Designing a minibinder against an Alkaliphilus XRE-family regulator

A leucine on the target's last helix, ringed by nonpolar side chains of the starting binder, is the landmark of this site. The target is an XRE-family helix-turn-helix DNA-binding transcriptional regulator from Alkaliphilus, and the binder has 90 residues in three helices.

Target sequence: MNFSARLKILRERKGLRQEDLALILNISRQAISNYEQGTRFPKDENLLITIADFFEVSTDYLLGRDYFPTELKKLVKDNDVTYEARKKSLIKQLTNRAEKLPEELIQRLISLLEALPSD

Starting binder: SLTPPEAARQFLDEVRKFKKDMEKKGDKEAEEQLEELKDIIEGLIKILKFIARLLELKIKNGDVSDKTINRLAGVRAVIAVLEEAIDILN

Backbone model:
Amino acid sequence: MNFSARLKILRERKGLRQEDLALILNISRQAISNYEQGTRFPKDENLLITIADFFEVSTDYLLGRDYFPTELKKLVKDNDVTYEARKKSLIKQLTNRAEKLPEELIQRLISLLEALPSD
Amino acid sequence: SLTPPEAARQFLDEVRKFKKDMEKKGDKEAEEQLEELKDIIEGLIKILKFIARLLELKIKNGDVSDKTINRLAGVRAVIAVLEEAIDILN
């Protein structure tokens, strides 16, 4: 069972229409339709995490063995580029959220994330 | 310039200082700042766990390069540090 089929089953199990889920996830209904038809896959890890969290399933379940064929191979193949991009994105999101916290604390958190291995 | 253990130590020291400062303040603003930090750290843990799962799948698929292994080890180490920070803040 692939991501598209799992998403549809999870949505239907909660009694949601595609438009209801789209509103919850703050994306278009057409995006949900494309995901469930298998014509597109979410490339944003934050969206994948949000989907997993909403349905109270692990990302492993959502991405499982049947995600592994083409879609996972593509994501895994691009991982070197996406790993560095994800690292940068984490730091940027932190800067945007941390305005009310002590600057030194945020700088140490950024330094910790920058210590992640690079190429 | 910092090694990963040095970065971890400095971060956790700053978390401990922050916790003490918020306990001394004890007001509503201190409570809100404490909860904001916990929320940020928990969000980071979730994203890093997702990254770790992708790296684990690469290894399961036969990519056992030093780069992939080192990235997974580093991501796991940072997760552990962040989980320790949550323990301090709780």

All structures and outcomes here are computed rather than measured, and real binding may differ. Each candidate alters the best design so far, is compared with it, and replaces it only if better. Residues belong to the binder unless assigned to the target.

Does A8L+F11Y reduce affinity for the target?

Result: Yes, predicted affinity falls sharply. In helix 1, Phe11 originally nestles among target Leu105, Arg108, Leu109 and Leu112, while Ala8 grazes that last leucine. The candidate cannot be placed reliably, so crowding or a buried hydroxyl is only a guess at the cause.

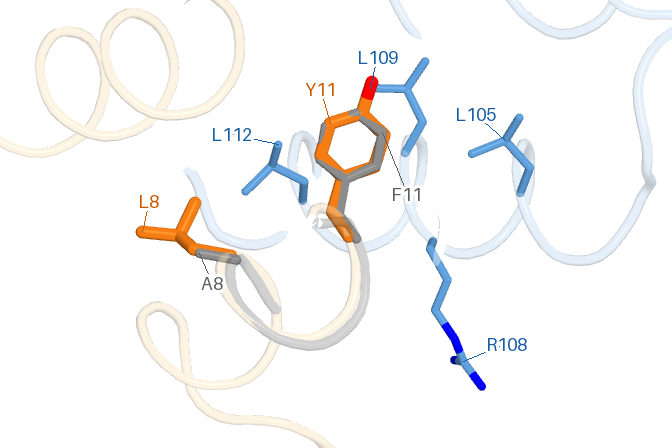
A8L+F11Y on the earlier pose near target Leu105, Arg108, Leu109 and Leu112, with old side chains gray, new ones orange and target residues blue. Each close-up shows one of several predicted models, with close polar atoms joined by dashes; the text goes by what most predictions agree on, which may be fewer bonds.

Should A8M+I51F be avoided?

Result: Yes, modelled binding drops. Met8 rests on target Leu112, and position 51 in helix 2 trades target Tyr83 for Leu90. Lys46 loses its salt bridge to target Asp53, suggesting that the added bulk shifts the binder.

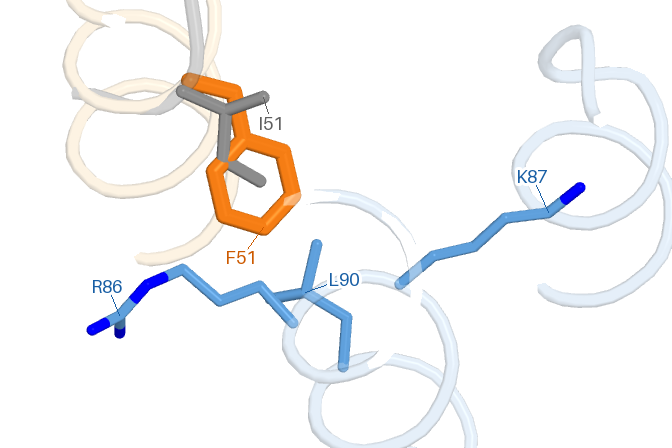
I51F beside target Arg86, Lys87 and Leu90.

What would you anticipate from A7M+R71I?

Result: A predicted decline. Position 7 moves from target Leu112 to Ala115. In helix 3, Ile71 still meets target Tyr83 but, being uncharged, cannot replace arginine's salt bridges to target Asp80, Glu84 and Asp119.

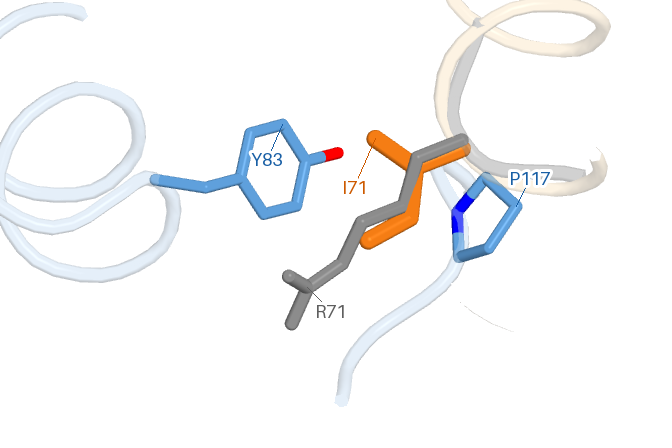
R71I beside target Tyr83 and Pro117.

Imagine a candidate differing only by K58A+K60Q. How would its affinity compare?

Result: Higher predicted affinity, so both substitutions are kept. Shortening Lys58 in helix 2 sacrifices a salt bridge to target Asp80, but Leu55 now meets target Tyr83, and Asp63 and Arg71 hydrogen-bond to target Asn79. Alanine may allow a closer fit, though its effect is not separated from that of Gln60, which, like Lys60, makes no lasting contact.

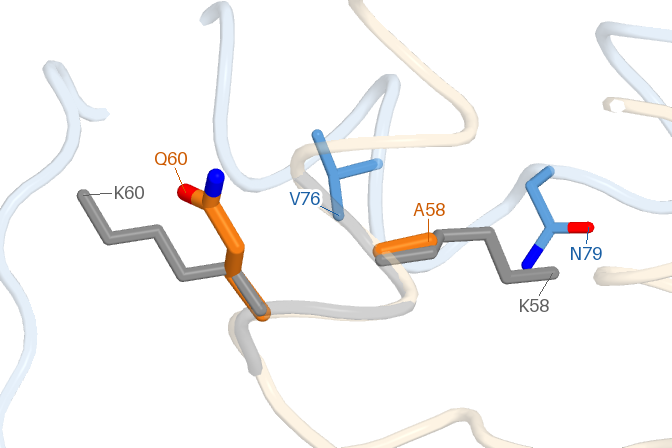
K58A+K60Q with target Val76 and Asn79.

Up, down or flat: how does E14L+K67Q affect binding?

Result: Down, as modelled. Leu14 removes a negative charge near target Glu104, but Gln67 forfeits a salt bridge to target Asp80, and the hydrogen bonds to target Asn79 disappear. These losses may outweigh the relief from repulsion.

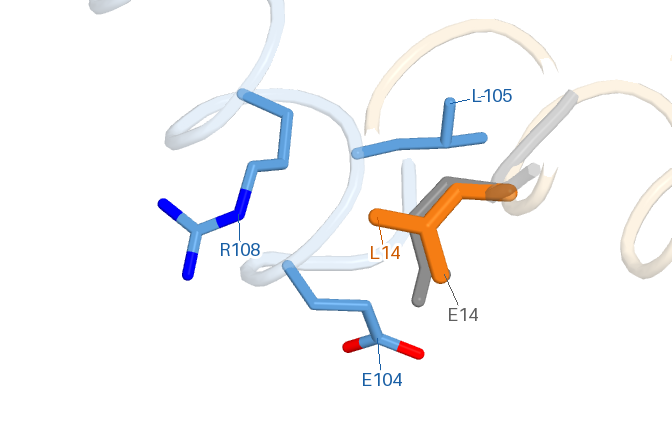
E14L beside target Glu104, Leu105 and Arg108.

Does A8R+Q10L+F18W reduce affinity?

Result: Yes, it is predicted to. Along helix 1, Arg8 only brushes target Leu112, Leu10 cannot make glutamine's hydrogen bond to target Arg108, and Trp18 loses phenylalanine's contact with target Leu101. Either loss could contribute.

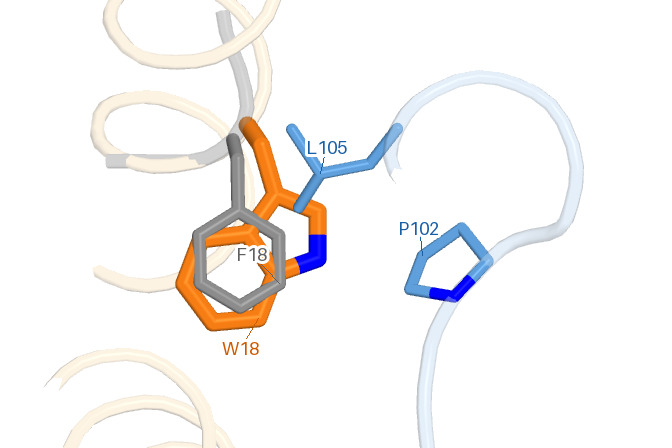
F18W beside target Pro102 and Leu105.

Should I40L+V81A be avoided?

Result: Not necessarily; it is neutral in the prediction. Position 40 in helix 2 adds target Leu94 and Leu109 to its contacts, and the smaller Ala81 still reaches target Leu112. Leu55 leaves target Tyr83, perhaps cancelling the gain.

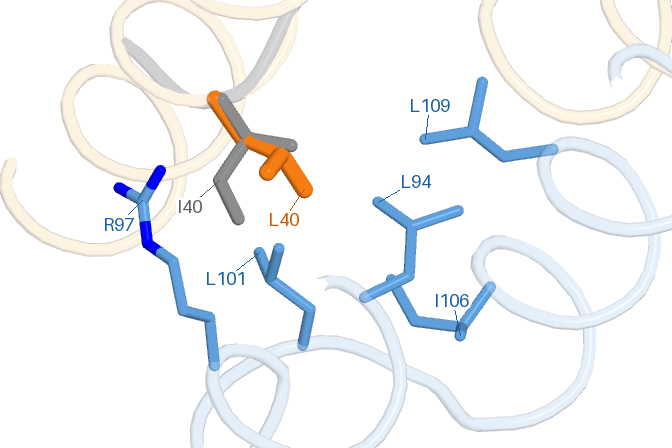
I40L among target Leu94, Arg97, Leu101, Ile106 and Leu109.

If you tried Q10L+E36L+L57Q, what would you expect?

Result: A decline in computed binding. Leu57, late in helix 2, lies against target Phe68, Leu72 and Val76, a nonpolar patch that polar glutamine abandons. Leu36 retains contact with target Leu101, but hydrogen bonds to target Arg108 and Asn79 vanish.

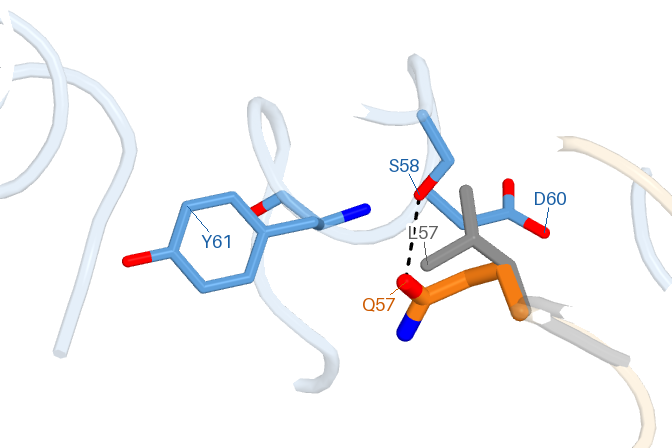
L57Q near target Ser58, Asp60 and Tyr61.

Picture the best design so far with P4Y+I51Y. How would its affinity compare?

Result: Lower predicted affinity. Position 4 shifts from target Ala115 to Leu112, and position 51 from target Tyr83 to Glu45. The hydrogen bonds to target Asn79 also break, so the rings may disturb the fit.

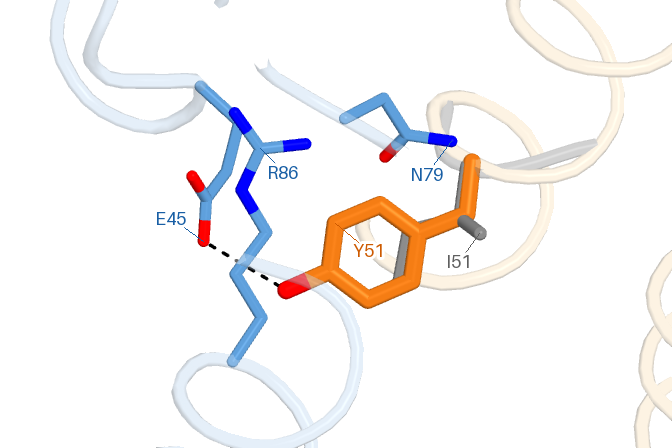
I51Y beside target Glu45, Asn79 and Arg86.

Up, down or flat: where does L37W+V64W+V81I take binding?

Result: Far down, in the prediction. Trp37 in helix 2 adds contact with target Ile106, but Phe18 leaves target Leu101 and Gln33 loses its hydrogen bond to the backbone of target Lys100, possibly through crowding. Loop position 64 stays free of the target, and position 81 stays on target Leu112.

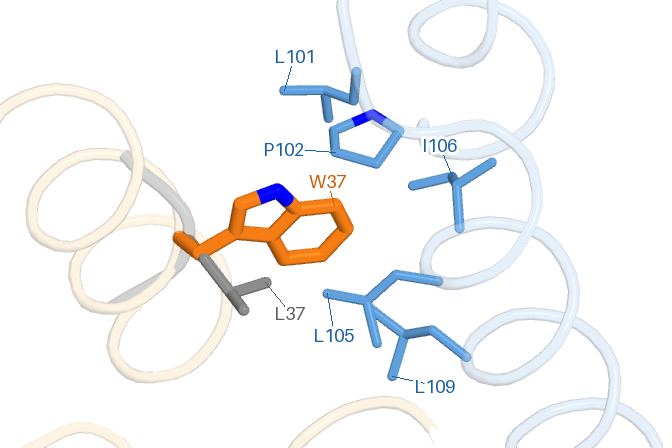
L37W among target Leu101, Pro102, Leu105, Ile106 and Leu109.

Does L2Y+F18I reduce affinity?

Result: Yes, modelled affinity falls. Tyr2 loses leucine's faint contacts, and Ile18 misses target Leu101, as Trp18 does. Phenylalanine's shape may suit this spot, though neither replacement is tested alone.

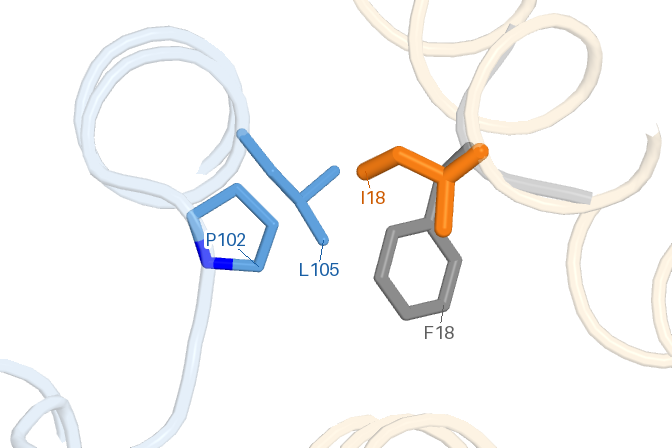
F18I beside target Pro102 and Leu105.

Should L37F+L57E+G74A be avoided?

Result: Yes, predicted binding drops steeply. Phe37 keeps leucine's partners and Ala74 in helix 3 meets target Pro117, but Glu57 leaves target Phe68, Leu72 and Val76. As with glutamine, a polar group probably suits that patch poorly.

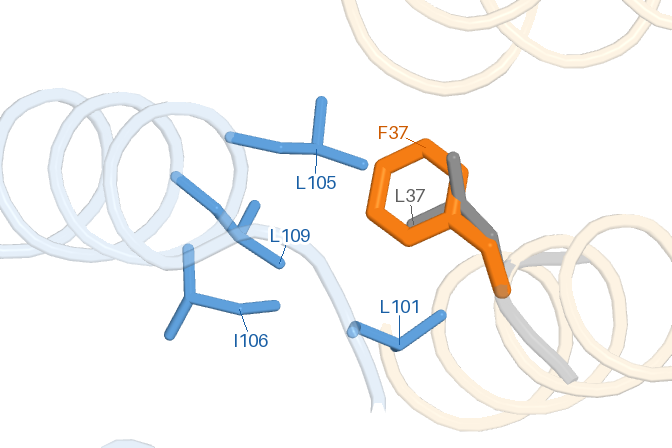
L37F among target Leu101, Leu105, Ile106 and Leu109.

What outcome would you anticipate for A8L+E36G?

Result: A large predicted decline. Leu8 settles on target Leu112 while Ala7 comes off it. Gly36 gives up glutamate's contact with target Leu101 and, being flexible, may also loosen helix 2.

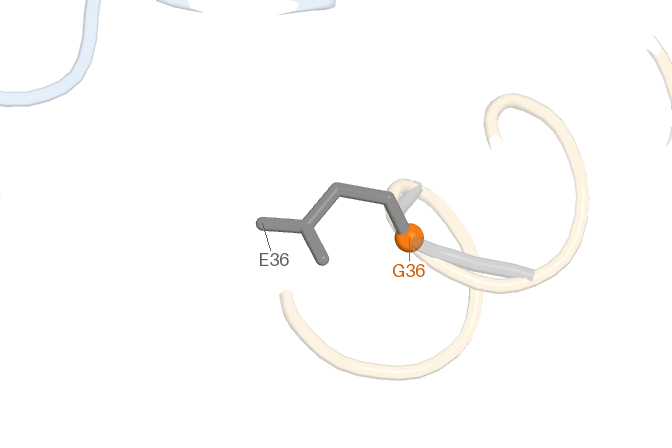
E36G, with no target residue near enough to draw.

Suppose the substitutions are F11D+L37F+F50V. How would affinity compare?

Result: Lower, as computed. Asp11 forms a salt bridge with target Arg108 but surrenders packing against target Leu109 and Leu112, probably a poor exchange. Phe37 gains target Leu109, while the shorter Val50 loses target Arg86.

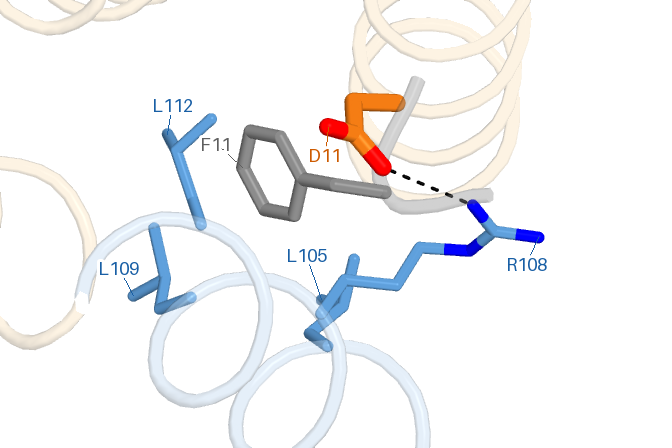
F11D near target Leu105, Arg108, Leu109 and Leu112.

Up, down or flat: how does P4I+K46R+I47G affect binding?

Result: Up in the prediction, and all three substitutions carry forward. In helix 2, Arg46 forms a salt bridge with target Asp53, whereas Lys46 has no stable partner by this stage. Gly47 keeps little of isoleucine's contact with target Leu90, and Ile4, like proline, rests on target Ala115. Arginine's reach may help, but its contribution is not isolated.

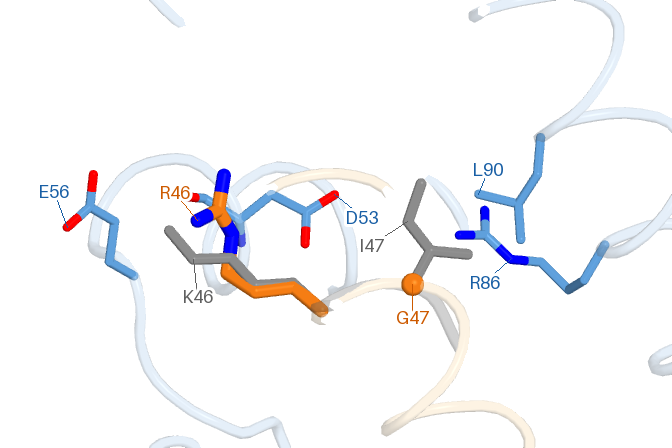
K46R+I47G near target Asp53, Glu56, Arg86 and Leu90.

Does A7W+R53K+R71N reduce affinity?

Result: Yes, by a large predicted margin. Trp7 adds contact with target Ser111, but Lys53, although still positive, loses the salt bridge to target Asp60. Neutral Asn71 loses those to target Asp80 and Glu84, plausibly adding to the cost.

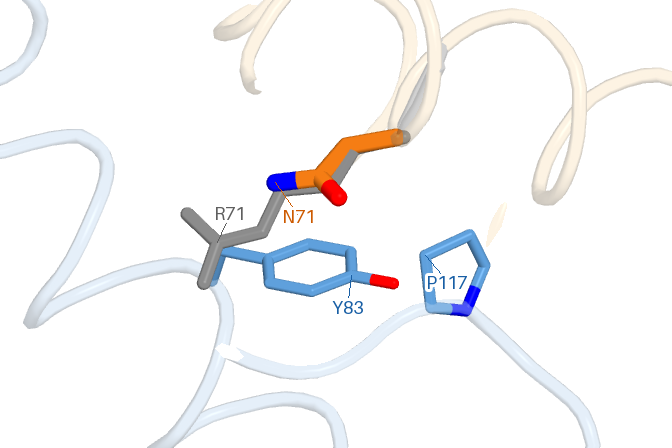
R71N beside target Tyr83 and Pro117.

Should D63M+L82F be avoided?

Result: Not necessarily; expected binding is about the same. Met63, in a loop, trades the hydrogen bond to target Asn79 for packing against target Val76 and Lys77. Phe82 engages target Leu109, Leu112 and Leu113 more fully than leucine, but Leu44 withdraws from that patch, so the changes may balance.

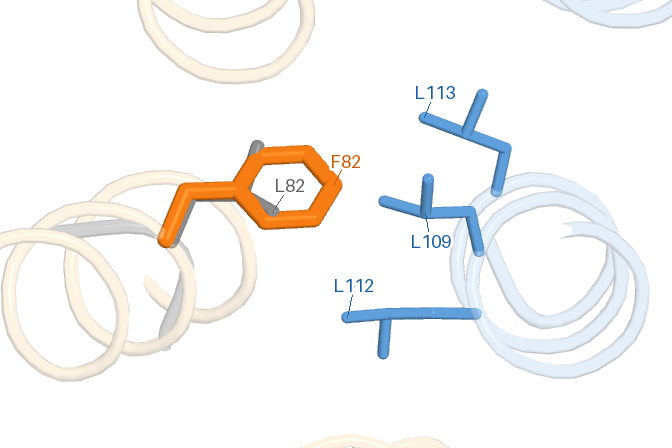
L82F beside target Leu109, Leu112 and Leu113.

If you tried F50M+R53L, what would you anticipate?

Result: Essentially no predicted change. In helix 2, Met50 loses contact with target Ile49 and Leu53 loses the salt bridge to target Asp60, while Leu54 trades target Leu75 for Arg86. The contacts do not explain this tolerance.

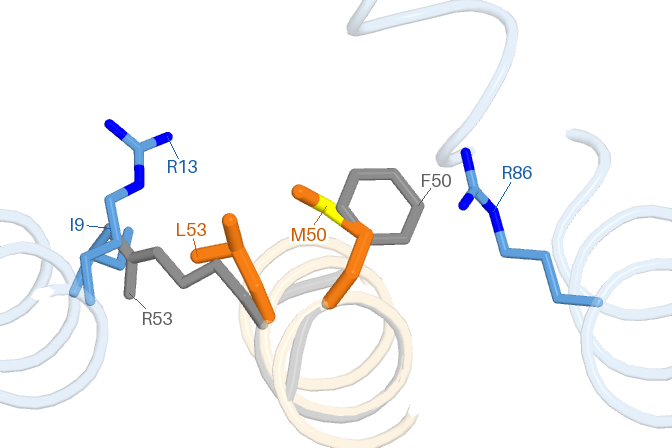
F50M+R53L near target Ile9, Arg13 and Arg86.

The best design overall carries P4I+K46R+I47G+K58A+K60Q and is predicted to be far better than the starting binder.

Final binder: SLTIPEAARQFLDEVRKFKKDMEKKGDKEAEEQLEELKDIIEGLIRGLKFIARLLELAIQNGDVSDKTINRLAGVRAVIAVLEEAIDILN

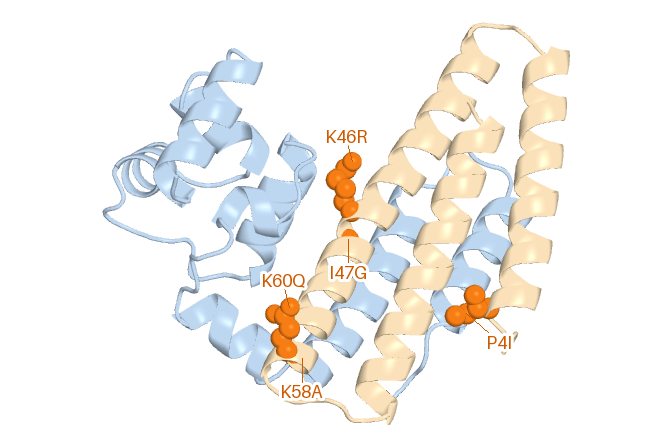
The final complex, with the target pale blue, the binder pale orange and side chains that differ from the start as orange spheres.

The predictions favor a nonpolar face against target Leu101, Leu105, Leu109 and Leu112, supplied by Phe11, Phe18, Leu37, Leu44 and Val78, with small alanines at positions 7 and 8. They also favor aliphatic Ile51 and Leu55 against target Tyr83, and Leu57 against target Phe68 and Val76. Around these patches, the preferred design puts a small residue at position 58, Arg46 opposite target Asp53, and positive Lys67 and Arg71 by the acidic patch of target Asp80 and Glu84. The salt bridge from Arg53 and the hydrogen bond from Asp63 appear replaceable.

The predictions argue against extra bulk at positions 7 and 8, aromatic rings at 37 and 51, polar groups at 11 and 57, replacing Phe18, and removing the charge at 67 or 71. Every candidate combines substitutions, so each of these preferences remains an inference.